# Editing a nanobody against an OB domain-containing protein

The target, an OB domain-containing protein from Actinomycetes: MTDDDATTPLPLVRVREVLDGDVPDGTHVVAHGTLEDVTVKTNQQTGQWAMGRLVDGNDSIDFWMFPRAFARTGRSCVETAGPIAATACVSGPPERTALIINSIERIEPHP

The starting nanobody, numbered sequentially along its chain: EVQLVESGGGLVQPGGSLRLSCAASGGTFSDGIMGWFRQAPGKEREFVAAIDVYDGDPAYADSVKGRFTISADNSKNTAYLQMNSLKPEDTAVYYCAKVYGFTGADWGQGTLVTVSS

This is the structural model for those sequences.
Amino acid sequence: MTDDDATTPLPLVRVREVLDGDVPDGTHVVAHGTLEDVTVKTNQQTGQWAMGRLVDGNDSIDFWMFPRAFARTGRSCVETAGPIAATACVSGPPERTALIINSIERIEPHP
Amino acid sequence: EVQLVESGGGLVQPGGSLRLSCAASGGTFSDGIMGWFRQAPGKEREFVAAIDVYDGDPAYADSVKGRFTISADNSKNTAYLQMNSLKPEDTAVYYCAKVYGFTGADWGQGTLVTVSS
Repeated sequence: MTDDDATTPLPLVRVREVLDGDVPDGTHVVAHGTLEDVTVKTNQQTGQWAMGRLVDGNDSIDFWMFPRAFARTGRSCVETAGPIAATACVSGPPERTALIINSIERIEPHP
Repeated sequence: EVQLVESGGGLVQPGGSLRLSCAASGGTFSDGIMGWFRQAPGKEREFVAAIDVYDGDPAYADSVKGRFTISADNSKNTAYLQMNSLKPEDTAVYYCAKVYGFTGADWGQGTLVTVSS
């Protein structure tokens, strides 16, 4: 029986782990942090999409959020400061890594 | 480490169409971001389109206004840019890229597109 069930929870990773190369290129993960330097772009054909930085403590990483991901997430969630959980795919080698975000949710600060 | 080879550039009249191709080799194509950028004389390189290769989710610069379509064929490790309704303002060297972060990409050598009557 293969174990790639769609309901299997994605691994929670730290941005530092991604930057250090501990998470292979192409891996789907959950990462926590805050979005900073966010640029929202508009295209008449596909709608809005976004780019920026995901910041986790002293570490940060570039992110892309393509139009379908942006639509799932909602504009206010992308533009509002505060902690989020991003479901994302790791892309690139350690020194040039980015996250391709599929969705985000706002989260409460760590209790 | 990823080698990119562009093709399909050329001279075309306003209103015409071109299809650019970008074949990737020397690395994994099935995940990540492929993009097209362009640079006109005297201007900075600007974003045109990008695609999340995994699920085919495309993003476009507002300046192309639905005239361009980016796609990817993972079985051929190739990304495409279909350019329709071309205008003189689209004249530029077009670069394919495997895009990571904003400052990190592997670039092709570029293909010239000239739109002129």

All structures and binding effects here are predicted by computation, not measured in a laboratory.

## 1. What do G56V and Y100W do?

The binder's Gly56, in CDR2, grazes the target's Arg68. Tyr100, in CDR3, packs against the target's Gly92, Pro93 and Arg96, and its backbone hydrogen-bonds to Trp64.

Prediction: Affinity is much lower, so the starting design remains the incumbent. Trp100 keeps the packing, but the backbone bond disappears, as does binder Asp106's salt bridge to Arg96. Val56 still only grazes Arg68. The larger ring may fit poorly, though neither edit is isolated.

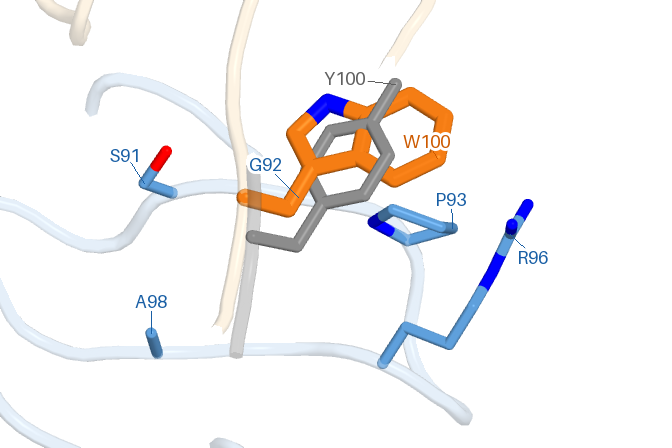
Y100W beside target Gly92, Pro93 and Arg96, with the old side chain gray, the new one orange and target residues blue. In every panel, a dashed line is a polar contact in that particular model; only those that persist from model to model count as bonds in the text.

## 2. How do D52L and V99R fare?

Asp52 in CDR2 rests against the target's Phe66, and Val99 in CDR3 against its Trp64.

Prediction: The pair is expected to hurt badly, and no reliable binding pose emerges. Arginine may be too long and charged for valine's place, but the edits are tested together.

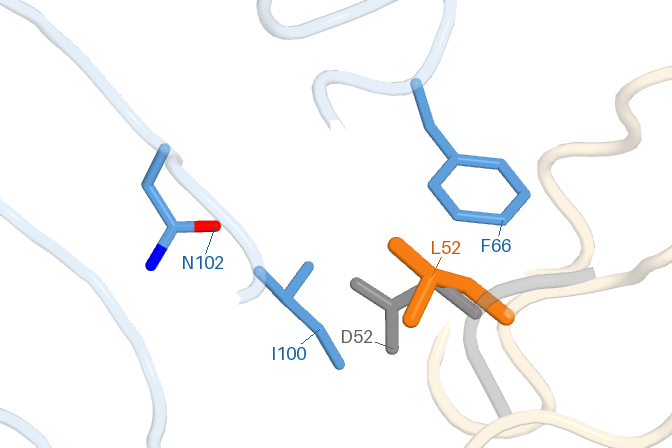
D52L near target Phe66, Ile100 and Asn102.

## 3. What happens with G32P and F102V?

Gly32 in CDR1 brushes the target's Ser91 and Ile100. Phe102 in CDR3 covers target Met51, Gly52, Asp62 and Trp64, with its backbone hydrogen-bonded to Asp62.

Prediction: This candidate is predicted to be severely damaging, leaving its placement uncertain. Proline could distort CDR1, or valine could be too short to cover the patch.

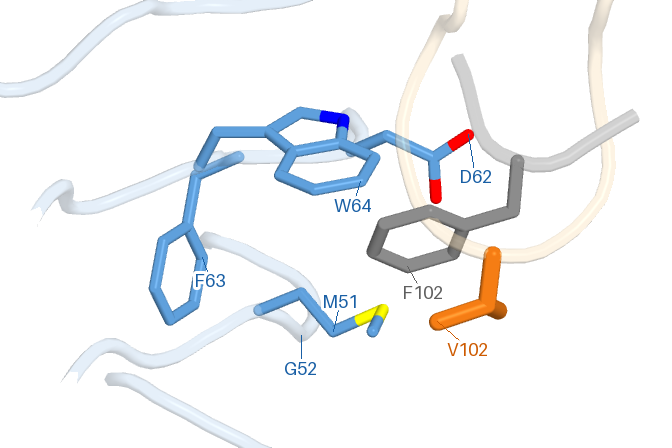
F102V among target Met51, Gly52, Asp62 and Trp64.

## 4. What about G101T with F102M?

Gly101 in CDR3 makes glancing contact with the target's Asp62, Arg96 and Ala98. Its neighbor Phe102 lies on the target patch around Met51 and Trp64.

Prediction: Affinity is higher, and this candidate becomes the incumbent. Thr101 packs against Asp62 and Arg96, while Met102 preserves phenylalanine's contacts. Threonine plausibly fills empty space as flexible methionine adapts beside it, though the credit cannot be divided.

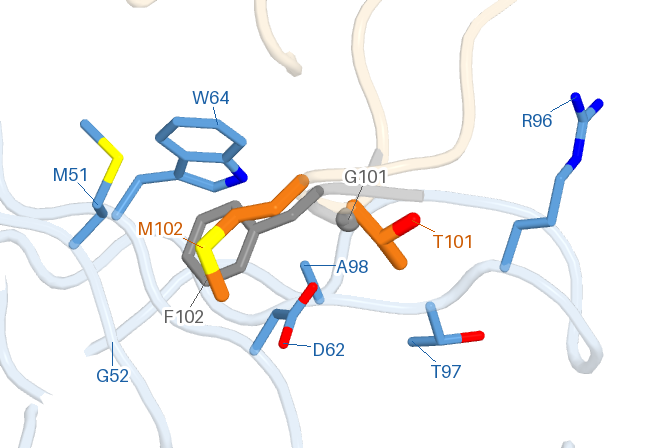
G101T and F102M with target Met51, Asp62, Trp64 and Arg96.

## 5. Where do G56A and G104S lead?

Both binder glycines make only faint contact, Gly56 with the target's Arg68 and Gly104, in CDR3, with its Arg96.

Prediction: The edits are predicted to improve binding, and both are carried forward. Ala56's backbone hydrogen-bonds to Arg68, Ser104 packs against and hydrogen-bonds to Arg96, and binder Asp55 gains a salt bridge to Arg72. Small side chains may steady these loops without crowding them.

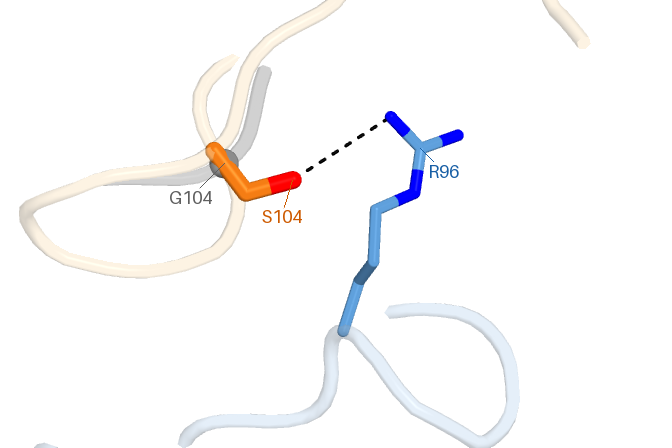
G104S beside target Arg96.

## 6. What does G32D change?

The binder's Gly32 sits at the fringe of the target's Ser91 and Ile100.

Prediction: This edit is expected to hurt. Asp32 lands near the target's Asp25, while binder Asp31 leaves that acid's vicinity and packs against Gly26. Repulsion between like charges, now at position 32, is a likely cause.

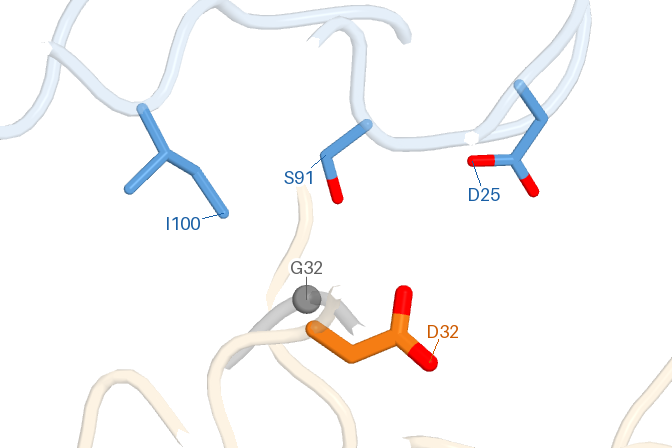
G32D near target Asp25, Ser91 and Ile100.

## 7. How do D52L and A56W play out?

In the incumbent, Asp52 packs against the target's Phe66 and Ile100, and Ala56's backbone bonds to Arg68.

Prediction: The pair is predicted to be tolerated, and the incumbent stays. Leu52 keeps the packing, but Trp56 only skims Arg68. Binder Tyr54 gains a hydrogen bond to Asn102, while binder Asp57 loses one to Ala69, so the changes may cancel. Leucine's acceptability here points toward V99R as candidate 2's problem.

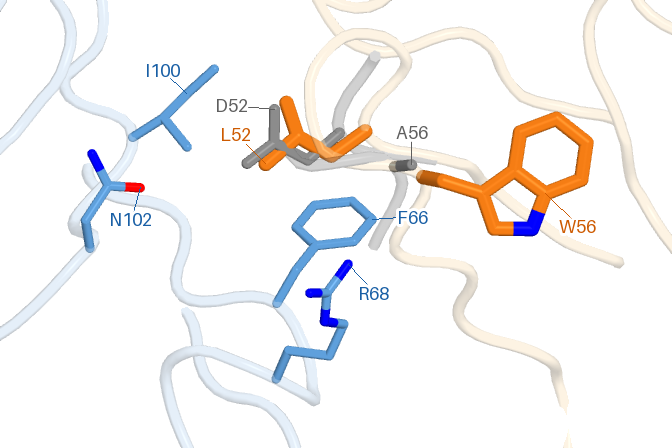
D52L and A56W with target Phe66, Arg68 and Ile100.

## 8. What comes of G32M and Y100W?

Gly32 lightly touches the target's Ser91 and Ile100. Tyr100 lies against the target's Gly92, Pro93 and Arg96, its backbone bonded to Trp64.

Prediction: Affinity is far lower. Met32 finds no stable partner, and Trp100 retains tyrosine's contacts, backbone bond included. The contacts do not explain the drop, although both candidates containing Y100W fare poorly.

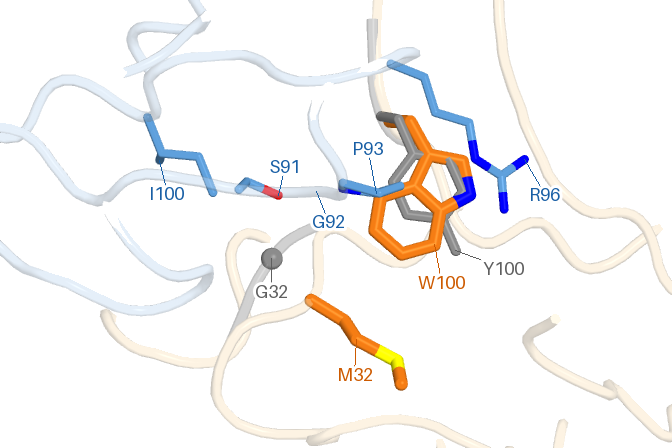
G32M and Y100W near target Ser91, Gly92, Pro93 and Arg96.

## 9. What does Y100S do?

Serine keeps a hydroxyl but removes the ring that the binder's Tyr100 sets against target Gly92, Pro93 and Arg96.

Prediction: The edit is predicted to impair binding severely, with no dependable pose. This lone change suggests that the ring supplies essential packing, and the tryptophan candidates hint that its size matters too.

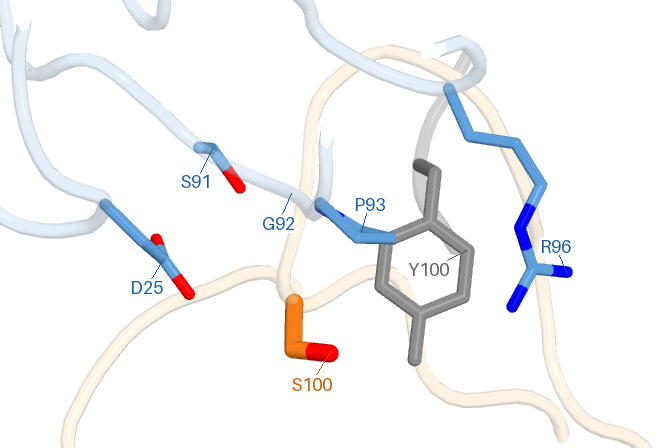
Y100S laid onto the incumbent's pose, near target Gly92, Pro93 and Arg96.

## 10. How about I33E and D106G?

Ile33 in CDR1 nestles against the target's Trp64, Phe66 and Ile100. Asp106 in CDR3 forms a salt bridge with the target's Arg96.

Prediction: These edits are expected to hurt greatly, and the complex cannot be modelled with confidence. Putting an acid on a hydrophobic patch and removing a charge pair are both plausible causes.

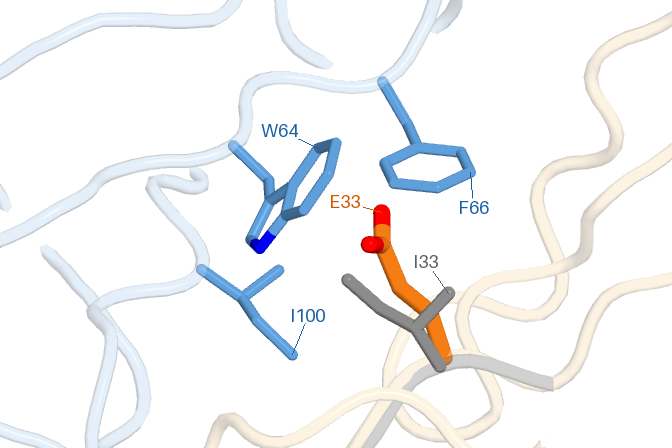
I33E laid onto the incumbent's pose, near target Trp64, Phe66 and Ile100.

## 11. What follows from A50R?

Ala50, in the binder's CDR2, presses its methyl group against the target's Phe66.

Prediction: Affinity falls sharply, and no convincing pose is found. There is probably too little room beside Phe66 for a long, charged side chain.

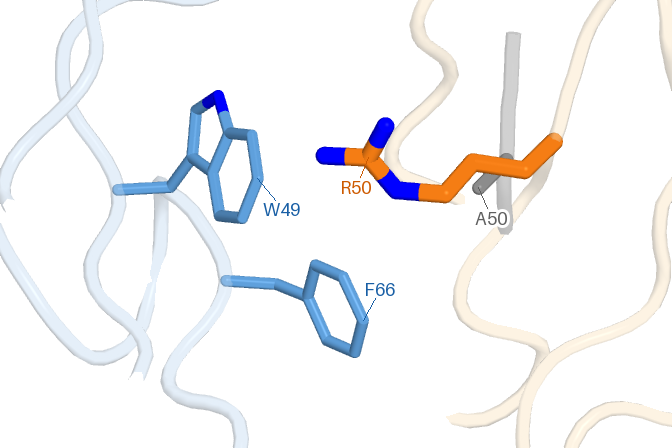
A50R near target Trp49 and Phe66.

## 12. What is the effect of D31H?

The binder's Asp31, in CDR1, lies close to another acid, the target's Asp25.

Prediction: The edit is predicted to be advantageous and joins the incumbent. His31 hydrogen-bonds to Asp25 and the backbone of Gly26, and packs against both and Cys89. It likely helps by replacing repulsion with a hydrogen-bond donor.

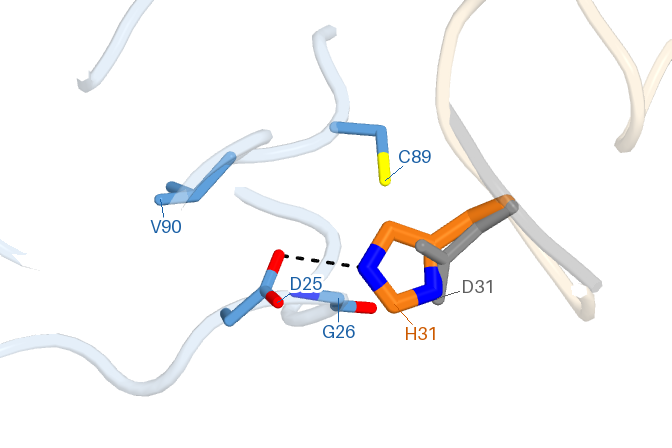
D31H with target Asp25, Gly26 and Cys89.

## 13. How do I33T and Y100V fare?

The binder's Ile33 meets target Trp64, Phe66 and Ile100, while its Tyr100 leans on Gly92, Pro93 and Arg96 and makes a backbone bond to Trp64.

Prediction: The pair is predicted to be highly damaging, with no trustworthy pose. Both edits shrink a packing side chain. Given Y100S, losing the ring could suffice, leaving threonine's effect unknown.

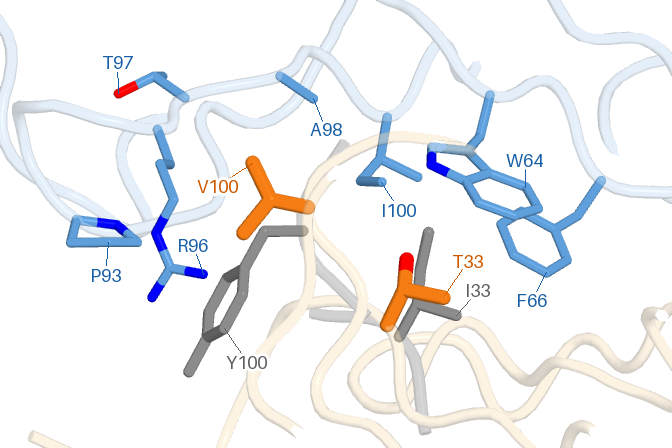
I33T and Y100V near target Trp64, Phe66, Pro93 and Arg96.

## 14. What happens with I51E?

Ile51 in the binder's CDR2 has only marginal contact with the target's Phe66.

Prediction: Affinity is about the same, and the edit is not kept. Glu51 is equally marginal, suggesting that this side chain contributes little to the interface.

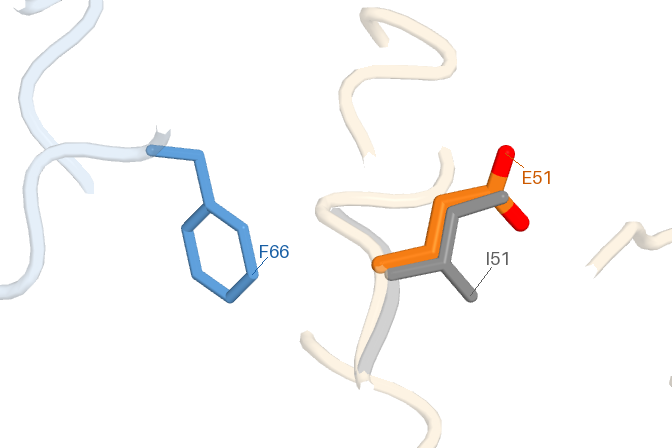
I51E near target Phe66.

## 15. Where do D57V and T101M lead?

Asp57 in CDR2 packs against the target's Phe66, Pro67 and Arg68 and hydrogen-bonds to the backbone of Arg68 and Ala69. Thr101 contacts target Asp62 and Arg96.

Prediction: The pair is predicted to impair binding. Met101 keeps threonine's contacts, while Val57 touches Thr46, Pro67 and Arg68 without hydrogen bonding. Binder Asp55, Ala56 and Tyr60 also lose backbone bonds, though Ser104 gains packing on Arg96. Aspartate probably caps the start of a target helix, which valine cannot do, but D57V is not tested alone.

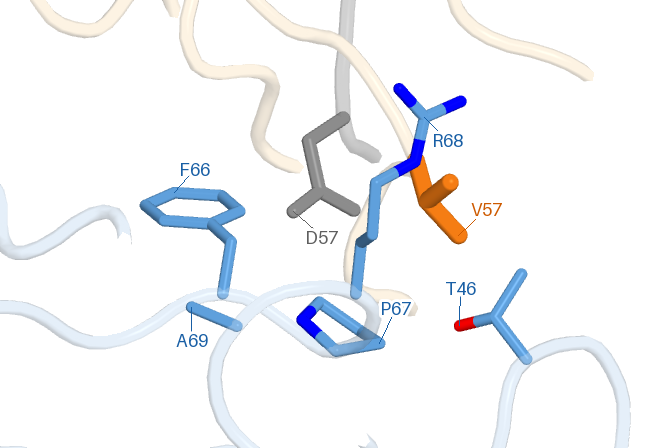
D57V beside target Thr46, Pro67, Arg68 and Ala69.

## 16. What does M102I change?

The binder's Met102 covers target Met51, Gly52, Asp62 and Trp64, its backbone bonded to Asp62.

Prediction: Isoleucine is predicted to be tolerated, but methionine stays. The same contacts persist, so the patch appears to accept several sizeable hydrophobic side chains.

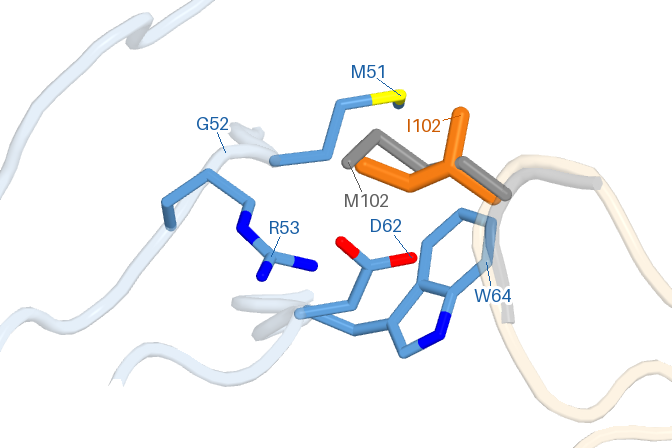
M102I among target Met51, Gly52, Asp62 and Trp64.

## 17. What about Y54L?

Tyr54 in the binder's CDR2 rests against the target's His28.

Prediction: The edit is expected to make little difference and is set aside. Leu54 only brushes His28, and binder Tyr60 and Gly66 lose contact with the target's Gln45. These interactions seem dispensable.

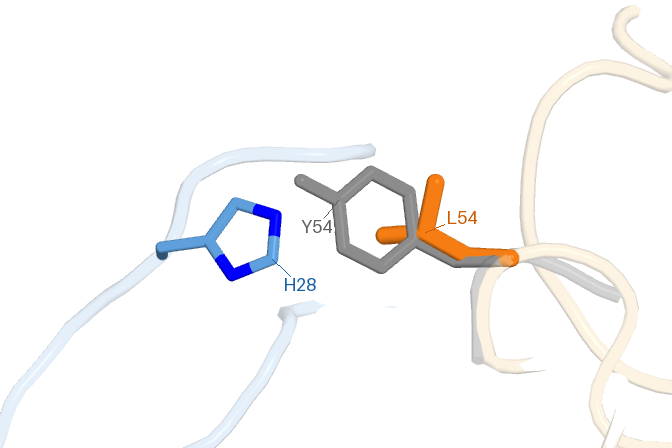
Y54L beside target His28.

## 18. What comes of D52F and Y54F?

The binder's Asp52 contacts target Phe66 and Ile100, and its Tyr54 contacts His28.

Prediction: Affinity is essentially unchanged, so the incumbent stands. Both phenylalanines keep those contacts, and Phe52 also reaches Cys89. However, binder His31 loses its hydrogen bonds to Asp25 and Gly26, perhaps offsetting the added packing.

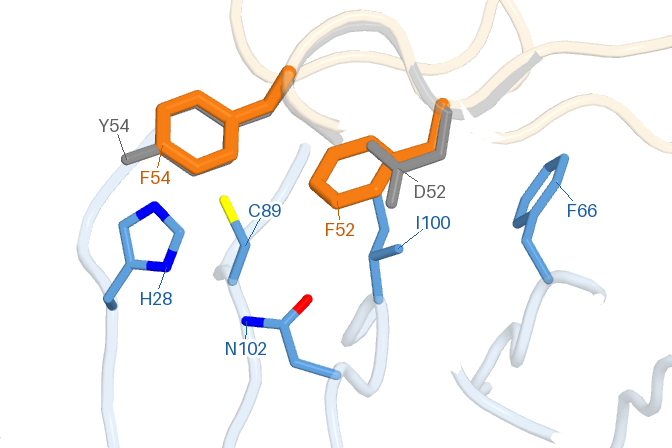
D52F and Y54F with target His28, Phe66, Cys89 and Ile100.

## What this target wants from a binder

The best design is candidate 12, carrying D31H, G56A, G101T, F102M and G104S. Its interface is confidently modelled, and its predicted affinity is much higher than the starting design's.

Its sequence: EVQLVESGGGLVQPGGSLRLSCAASGGTFSHGIMGWFRQAPGKEREFVAAIDVYDADPAYADSVKGRFTISADNSKNTAYLQMNSLKPEDTAVYYCAKVYTMTSADWGQGTLVTVSS

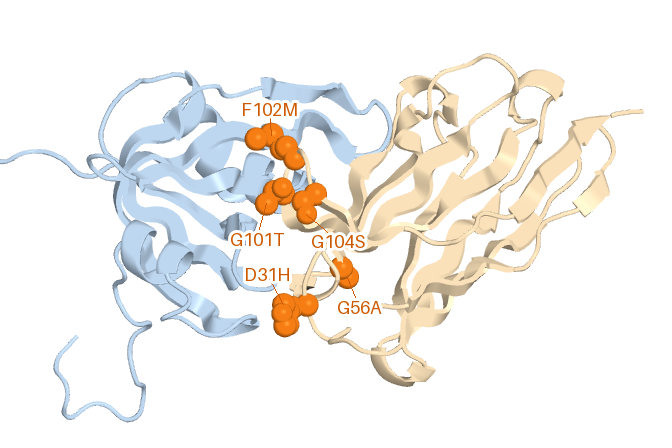
The final complex, with the target pale blue, the binder pale orange and side chains that differ from the start as orange spheres.

The predictions favor hydrophobic packing around the target's Trp64 and Phe66: isoleucine at binder position 33, small alanine at 50, valine at 99, and a sizeable nonpolar residue such as methionine at 102. Tyr100, against the target's Gly92, Pro93 and Arg96, is best left alone.

Around that core, they favor matched polar partners. The binder's His31 faces target Asp25, its Asp55, Ala56 and Asp57 engage the helix bearing Arg68, and its Thr101, Ser104 and Asp106 gather around Arg96. Binder positions 51, 52 and 54 appear more forgiving.

The predictions argue against acids near the target's Asp25, charges at binder positions 33, 50 and 99, and replacing Gly32 or the hydrogen-bonding Asp57. Several of these preferences rest on paired edits and remain tentative.